Side-chain swaps in a nanobody against a DUF5655 domain-containing protein

The target is a DUF5655 domain-containing protein from Lewinellaceae: MAMWTCPKCQRPFRRAGQWHVCSEKTIDEIFAGKPDQVVMAFDDVLVATAEWEPNLITPARHAVMFTNKRAWMVDRPMSKLLELSFFTGELLHSPVLHRSAPDHMGQKKFRHSIRLSGPGELSPEAVALMRKGYDYGNR

The starting nanobody, numbered sequentially along its chain, is: QLQLVESGGGLVQAGGSMRLSCAASGSIDLYMMGWHRQAPGKQRELVAAIFFGVTYYDDSVKGRFTISRDNTKNTVYLQMNSLKVEDTAVYYCARLIGIRGKALYWGQGTQVTVSS

Here is the predicted structure of the unmutated complex.
Amino acid sequence: MAMWTCPKCQRPFRRAGQWHVCSEKTIDEIFAGKPDQVVMAFDDVLVATAEWEPNLITPARHAVMFTNKRAWMVDRPMSKLLELSFFTGELLHSPVLHRSAPDHMGQKKFRHSIRLSGPGELSPEAVALMRKGYDYGNR
Amino acid sequence: QLQLVESGGGLVQAGGSMRLSCAASGSIDLYMMGWHRQAPGKQRELVAAIFFGVTYYDDSVKGRFTISRDNTKNTVYLQMNSLKVEDTAVYYCARLIGIRGKALYWGQGTQVTVSS
């Protein structure tokens, strides 16, 4: 089998997308020192996606990865907010998005972000857009 | 679905201490977990909750009860000190949703009886 290099930790693996701990960090450690409101915003994401199967949630170096057939969302806790990033095959337009743009030049892949500053901000519209990202990952 | 099994309840004298355990059938490190209690004739009430480094306590138990968890053992604990007769209830472990503390699943409960 061809070697696969994890884009996060740069470690080689025998299977593409093979699940692994990219670092020795736990998800607890990724959120260590972050404001309570950022931690609670992450709970909203977990609740909203709880019934989406398959959905493997694993730590990366500074973010939490959500994986079905592909890594479909990356959540990055920051000093004052939680940033959710996901992908689709089309540009999206919504006031809930912080950004929606091509991921690479000339590709049919678009990267979208949602920023949450605390609990209660993850609207049904935001969840519906995230679901598009989940479905895109599961293609 | 995640299964939750409480243990550690029983009879204890007022002023005493007791530790409840909640064993989960799988990982709980991504879940908000908590304890509710139901005294005879009363509604279930949230007692304590934990999600990563964030904890919540009902005013009636602050300073006396401590919630903690050990993710390597998939276990949540409730350390109860300075117990009062008013703490007598069935204690339930639960996976919770959001800051309101609604439960998605419950354990079967463990009886705590505090005698005078």

All structures and binding outcomes here are predicted, not measured.

Step 1. Predicted affinity increases following F52L in CDR2, with the starting design as reference. The phenylalanine sits against the target's helical residues I27, D28, V39 and F42, and leucine keeps these while also reaching F31. Its flexible, branched side chain probably fits this mostly hydrophobic patch better than a flat ring. This variant becomes the template, the best design so far and the base for further swaps.

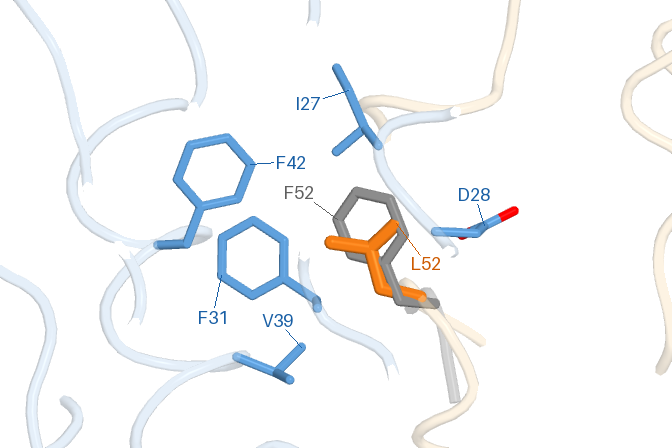
F52L is shown with the old side chain in gray, the new one in orange, and target residues I27, D28, F31, V39 and F42 in blue. Throughout, dashed lines are the polar contacts of just the one model drawn; some don't hold up in repeat predictions, and the text doesn't count them.

Step 2. For I99M in CDR3, the computed effect on binding is about nil. Isoleucine and methionine both rest on target M40, so one greasy side chain seems to stand in for the other. The template keeps I99.

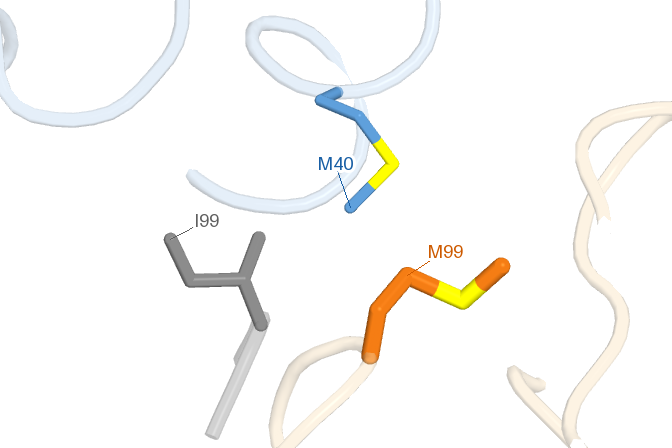
I99M is shown beside target M40.

Step 3. Judged against the template, L30F in CDR1 with I97V and G98Y in CDR3 confers greatly diminished predicted binding. In the template, L30 meets target I27, L46 and I57, I97 covers target V47, and G98 grazes target D43 and V47. The variant cannot be placed reliably, so its contacts are unknown. The new rings may crowd the interface, but no single swap can be blamed, and none is kept.

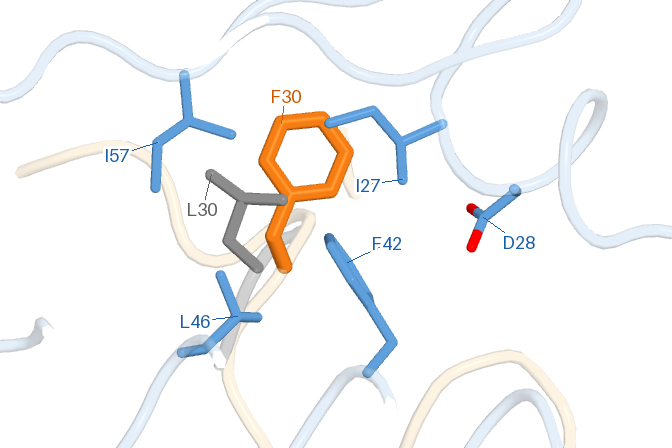
L30F is shown near target I27, D28, F42, L46 and I57, with the variant laid onto the template's pose.

Step 4. The combination of L30F, F51N in CDR2 and I99F is predicted to weaken binding sharply. The template's F51 lies across target V39, F42, D43 and L46, a surface that a small, polar asparagine would probably cover poorly. No dependable pose emerges, and the added bulk at binder positions 30 and 99 could also contribute. The template stands.

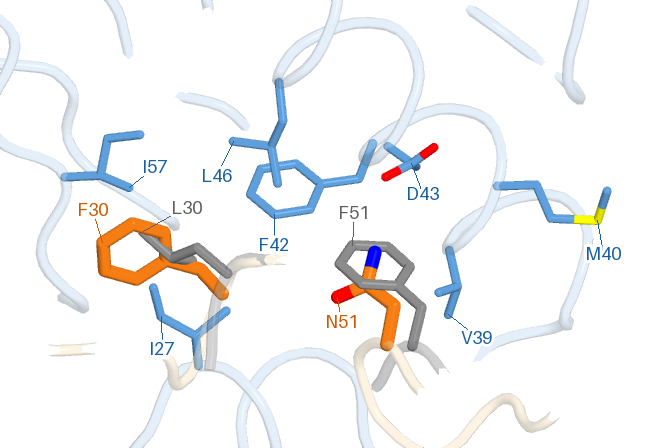
L30F and F51N are shown with target I27, V39, M40, F42, D43, L46 and I57.

Step 5. Following I99V, modelled affinity stays at about the template's level. The shorter valine loses steady contact with target M40, which suggests that this contact contributes little in the current template. I99 stays.

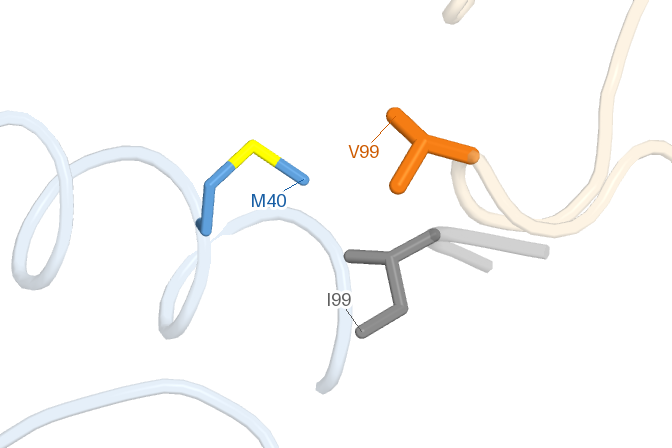
I99V is shown next to target M40.

Step 6. For F51Y and V54L in CDR2 together with I97L, the predicted effect is strongly unfavorable. The template's V54 nestles against target D36 and V39, beside the surface under binder F51. A new hydroxyl and a longer side chain may overfill this region, though the variant has no trustworthy pose to confirm it. All three swaps are dropped.

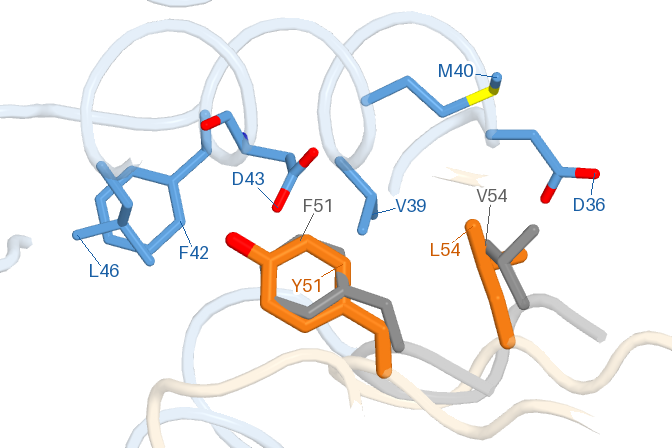
F51Y and V54L are shown with target D36, V39, M40, F42, D43 and L46.

Step 7. Compared with the template, L52K confers much poorer computed binding. Leucine sits among target I27, D28, F31, V39 and F42, whereas the lysine variant finds no convincing placement. Lysine could in principle pair with target D28, but the cost of burying a charge among the hydrophobic neighbors likely dominates. L52 is retained.

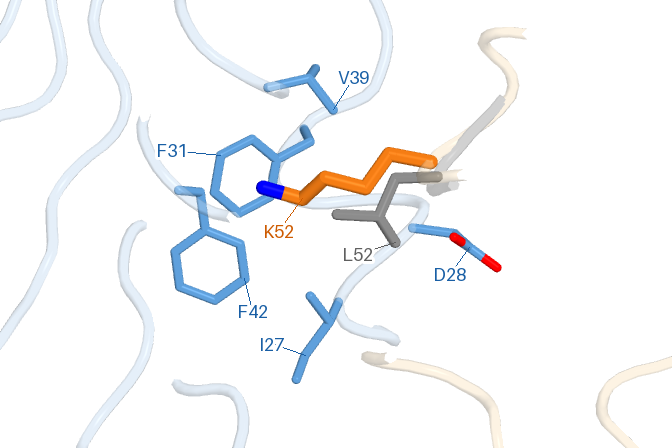
L52K is shown among target I27, D28, F31, V39 and F42, with the variant overlaid on the template's pose.

Step 8. F51K alone is predicted to weaken binding severely. The ring's contacts with target V39, F42, D43 and L46 give way to an uncertain pose. Even with acidic D43 close by on the target, this site appears to need a broad nonpolar face more than a positive charge. The template keeps F51.

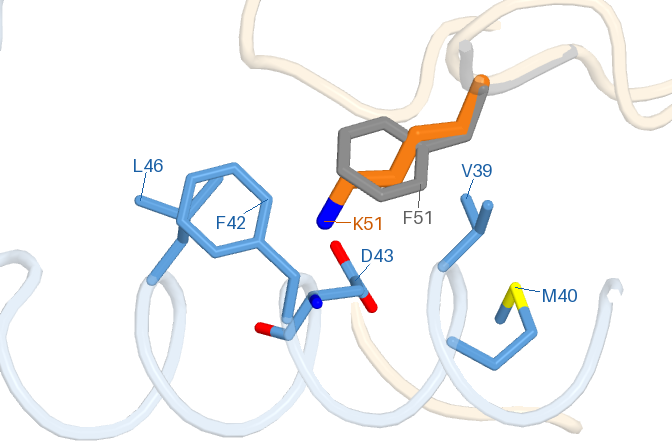
F51K is shown near target V39, M40, F42, D43 and L46, with the variant laid onto the template's pose.

Step 9. Following M32D in CDR1 with I97L and I99L, predicted affinity rises far above the template's. L97 keeps the contact with target V47. L99 still rests on target M40 and adds a backbone hydrogen bond to target D43, which may anchor CDR3. Binder position 32 gives up its M40 contact and puts a negative charge near target D43, normally a repulsive arrangement, so its contacts do not explain the gain. The swaps cannot be credited separately, and all three join F52L in the new template.

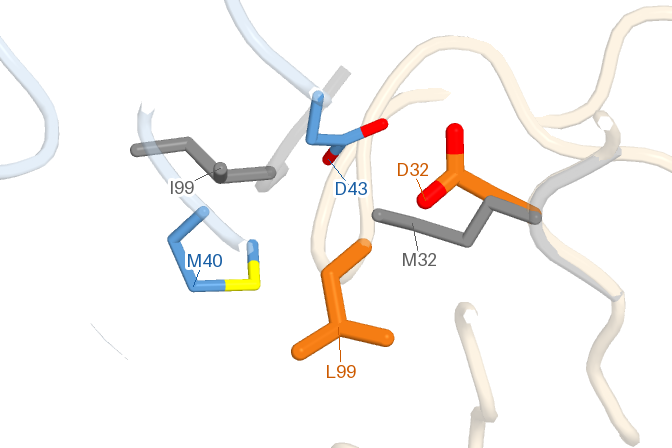
I99L and M32D are shown with target M40 and D43, with the old binder laid onto the new pose.

Step 10. The computed effect of L30F, F51K and L52E together is heavily unfavorable. The template residues cover a hydrophobic stretch that includes target I27, F31, V39, F42, L46 and I57, and the variant has no reliable pose. Charges probably suit this surface badly, as in steps 7 and 8, and the glutamate may also repel target D28. Nothing is carried forward.

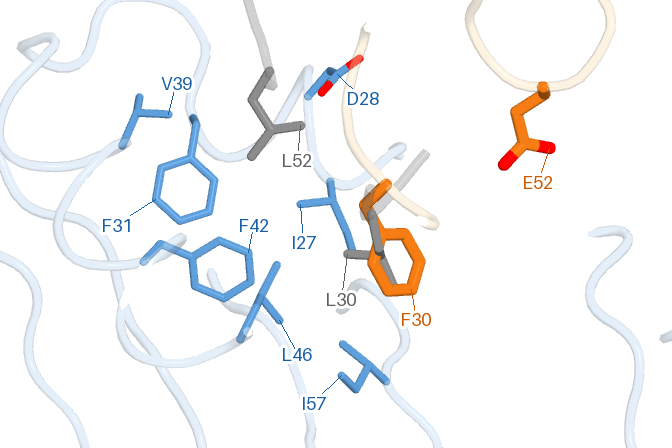
L30F and L52E are shown with target I27, D28, F31, V39, F42, L46 and I57.

Step 11. Set against the template, D32R with F51I and L99P confers far weaker predicted binding. Arginine removes the like-charge pairing but only brushes target M40 and D43. I51 touches those same residues while losing target V39, F42 and L46. P99 hardly reaches M40, and the hydrogen bond to D43 disappears, consistent with proline's lack of a backbone NH. These losses plausibly outweigh any electrostatic relief, and the template is unchanged.

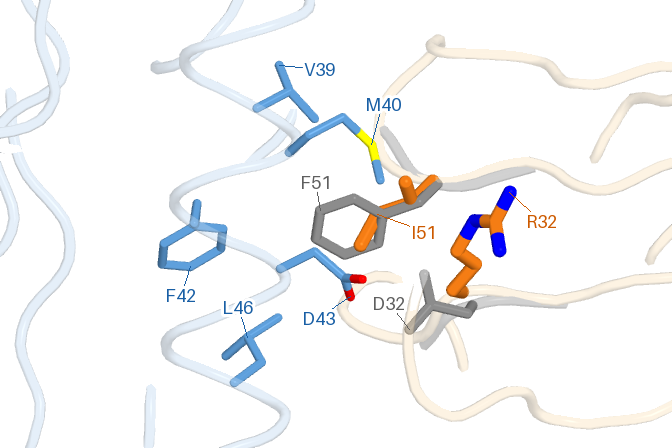
F51I and D32R are shown with target V39, M40, F42, D43 and L46.

Step 12. F51Y by itself is predicted to weaken binding greatly. Tyrosine meets target V39, F42, D43 and L46 just as phenylalanine does, although binder L30 loses touch with target F42. So small a contact change hardly explains the size of the drop. One possibility is that the hydroxyl is costly to bury here. F51 stays.

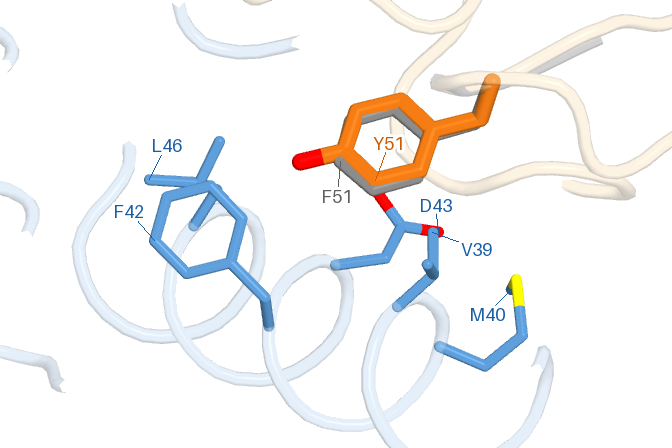
F51Y is shown against target V39, M40, F42, D43 and L46.

Step 13. With F51L, V54N and L97V, expected affinity falls far below the template's, and the variant cannot be positioned with confidence. Leucine offers less surface than the F51 ring, asparagine puts a polar group where V54 meets target D36, V39 and M40, and valine shortens the reach toward target V47. Any of these could matter, and none is kept.

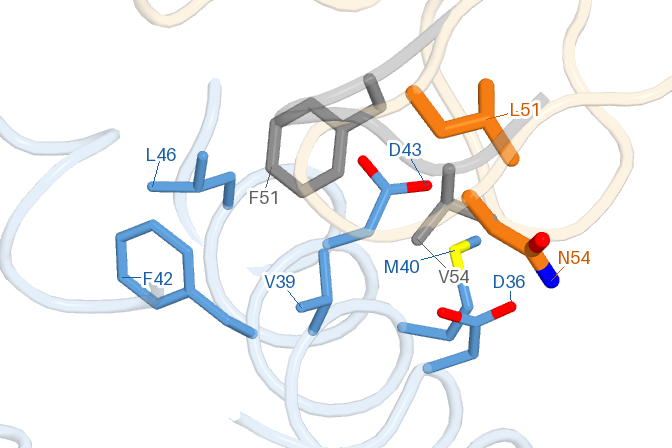
F51L and V54N are shown near target D36, V39, M40, F42, D43 and L46, with the variant overlaid on the template's pose.

Step 14. For L30M, F51H and L52V, the modelled effect is markedly unfavorable. On the target, M30 retains only I57, H51 only F42 and D43, and V52 only D28 and V39. Binder D29 gains contact with target T26 and I27, including a hydrogen bond to the I27 backbone, but this apparently cannot replace the lost hydrophobic packing. The template stands.

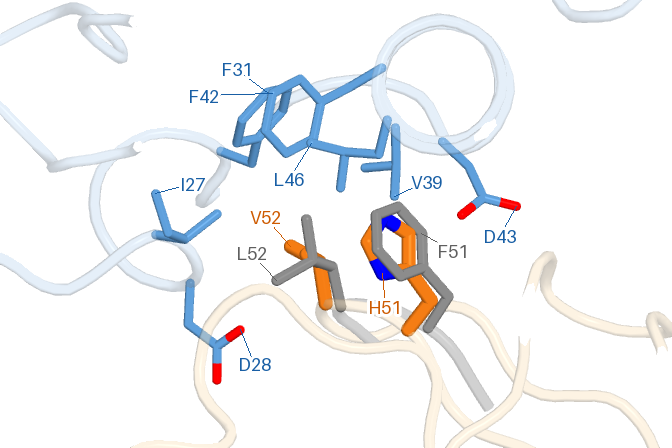
L52V and F51H are shown with target I27, D28, F31, V39, F42, D43 and L46.

Step 15. Relative to the template, L30W with F51N and L97W confers much reduced predicted binding, and the binder shifts on the target. W30 keeps target I27 and I57 but loses F42 and L46, while N51 leaves the ring's old site and merely skims target D28. W97 has no stable partner, and binder L99 comes off target M40. Losing the central ring while adding bulk elsewhere probably unseats the binder. These swaps are discarded.

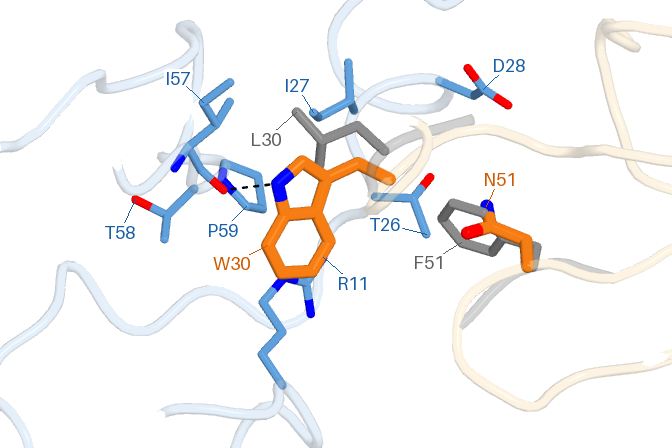
L30W and F51N are shown with target R11, T26, I27, D28, I57, T58 and P59, with the old binder laid onto the new pose.

The best design overall is the template from step 9, carrying M32D, F52L, I97L and I99L. It has a confidently modelled interface and is predicted to bind far better than the start. Its sequence is: QLQLVESGGGLVQAGGSMRLSCAASGSIDLYDMGWHRQAPGKQRELVAAIFLGVTYYDDSVKGRFTISRDNTKNTVYLQMNSLKVEDTAVYYCARLLGLRGKALYWGQGTQVTVSS

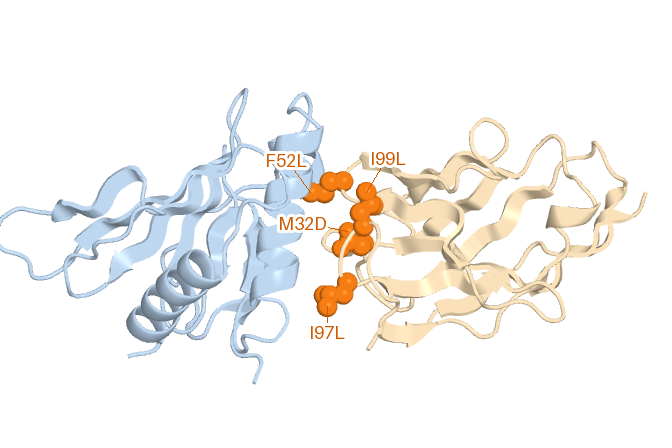
The whole final complex is shown with the target in pale blue, the binder in pale orange, and side chains that differ from the start as orange spheres.

Against this target, the predictions favor closely fitted nonpolar side chains on a mostly helical surface. The clearest preferences are in CDR2: phenylalanine at binder position 51, over target V39, F42, D43 and L46, and leucine at 52, reaching target I27 and F31. Binder L30 and V54 extend that packing, although they are only ever changed alongside other positions. In the framework, R69 forms a salt bridge and N71 a hydrogen bond with target D28, neither tested by a swap.

In CDR3, the favored design has L97 on target V47 and L99 on target M40, with the L99 backbone bonded to target D43. These leucines and binder D32 are supported only as a set, and position 99 also tolerates methionine or valine in place of isoleucine. The predictions argue against lysine at 51 or 52, despite the nearby acids, and against even tyrosine at 51. Aromatics at 30 and proline at 99 also look risky, though that evidence comes only from combined swaps.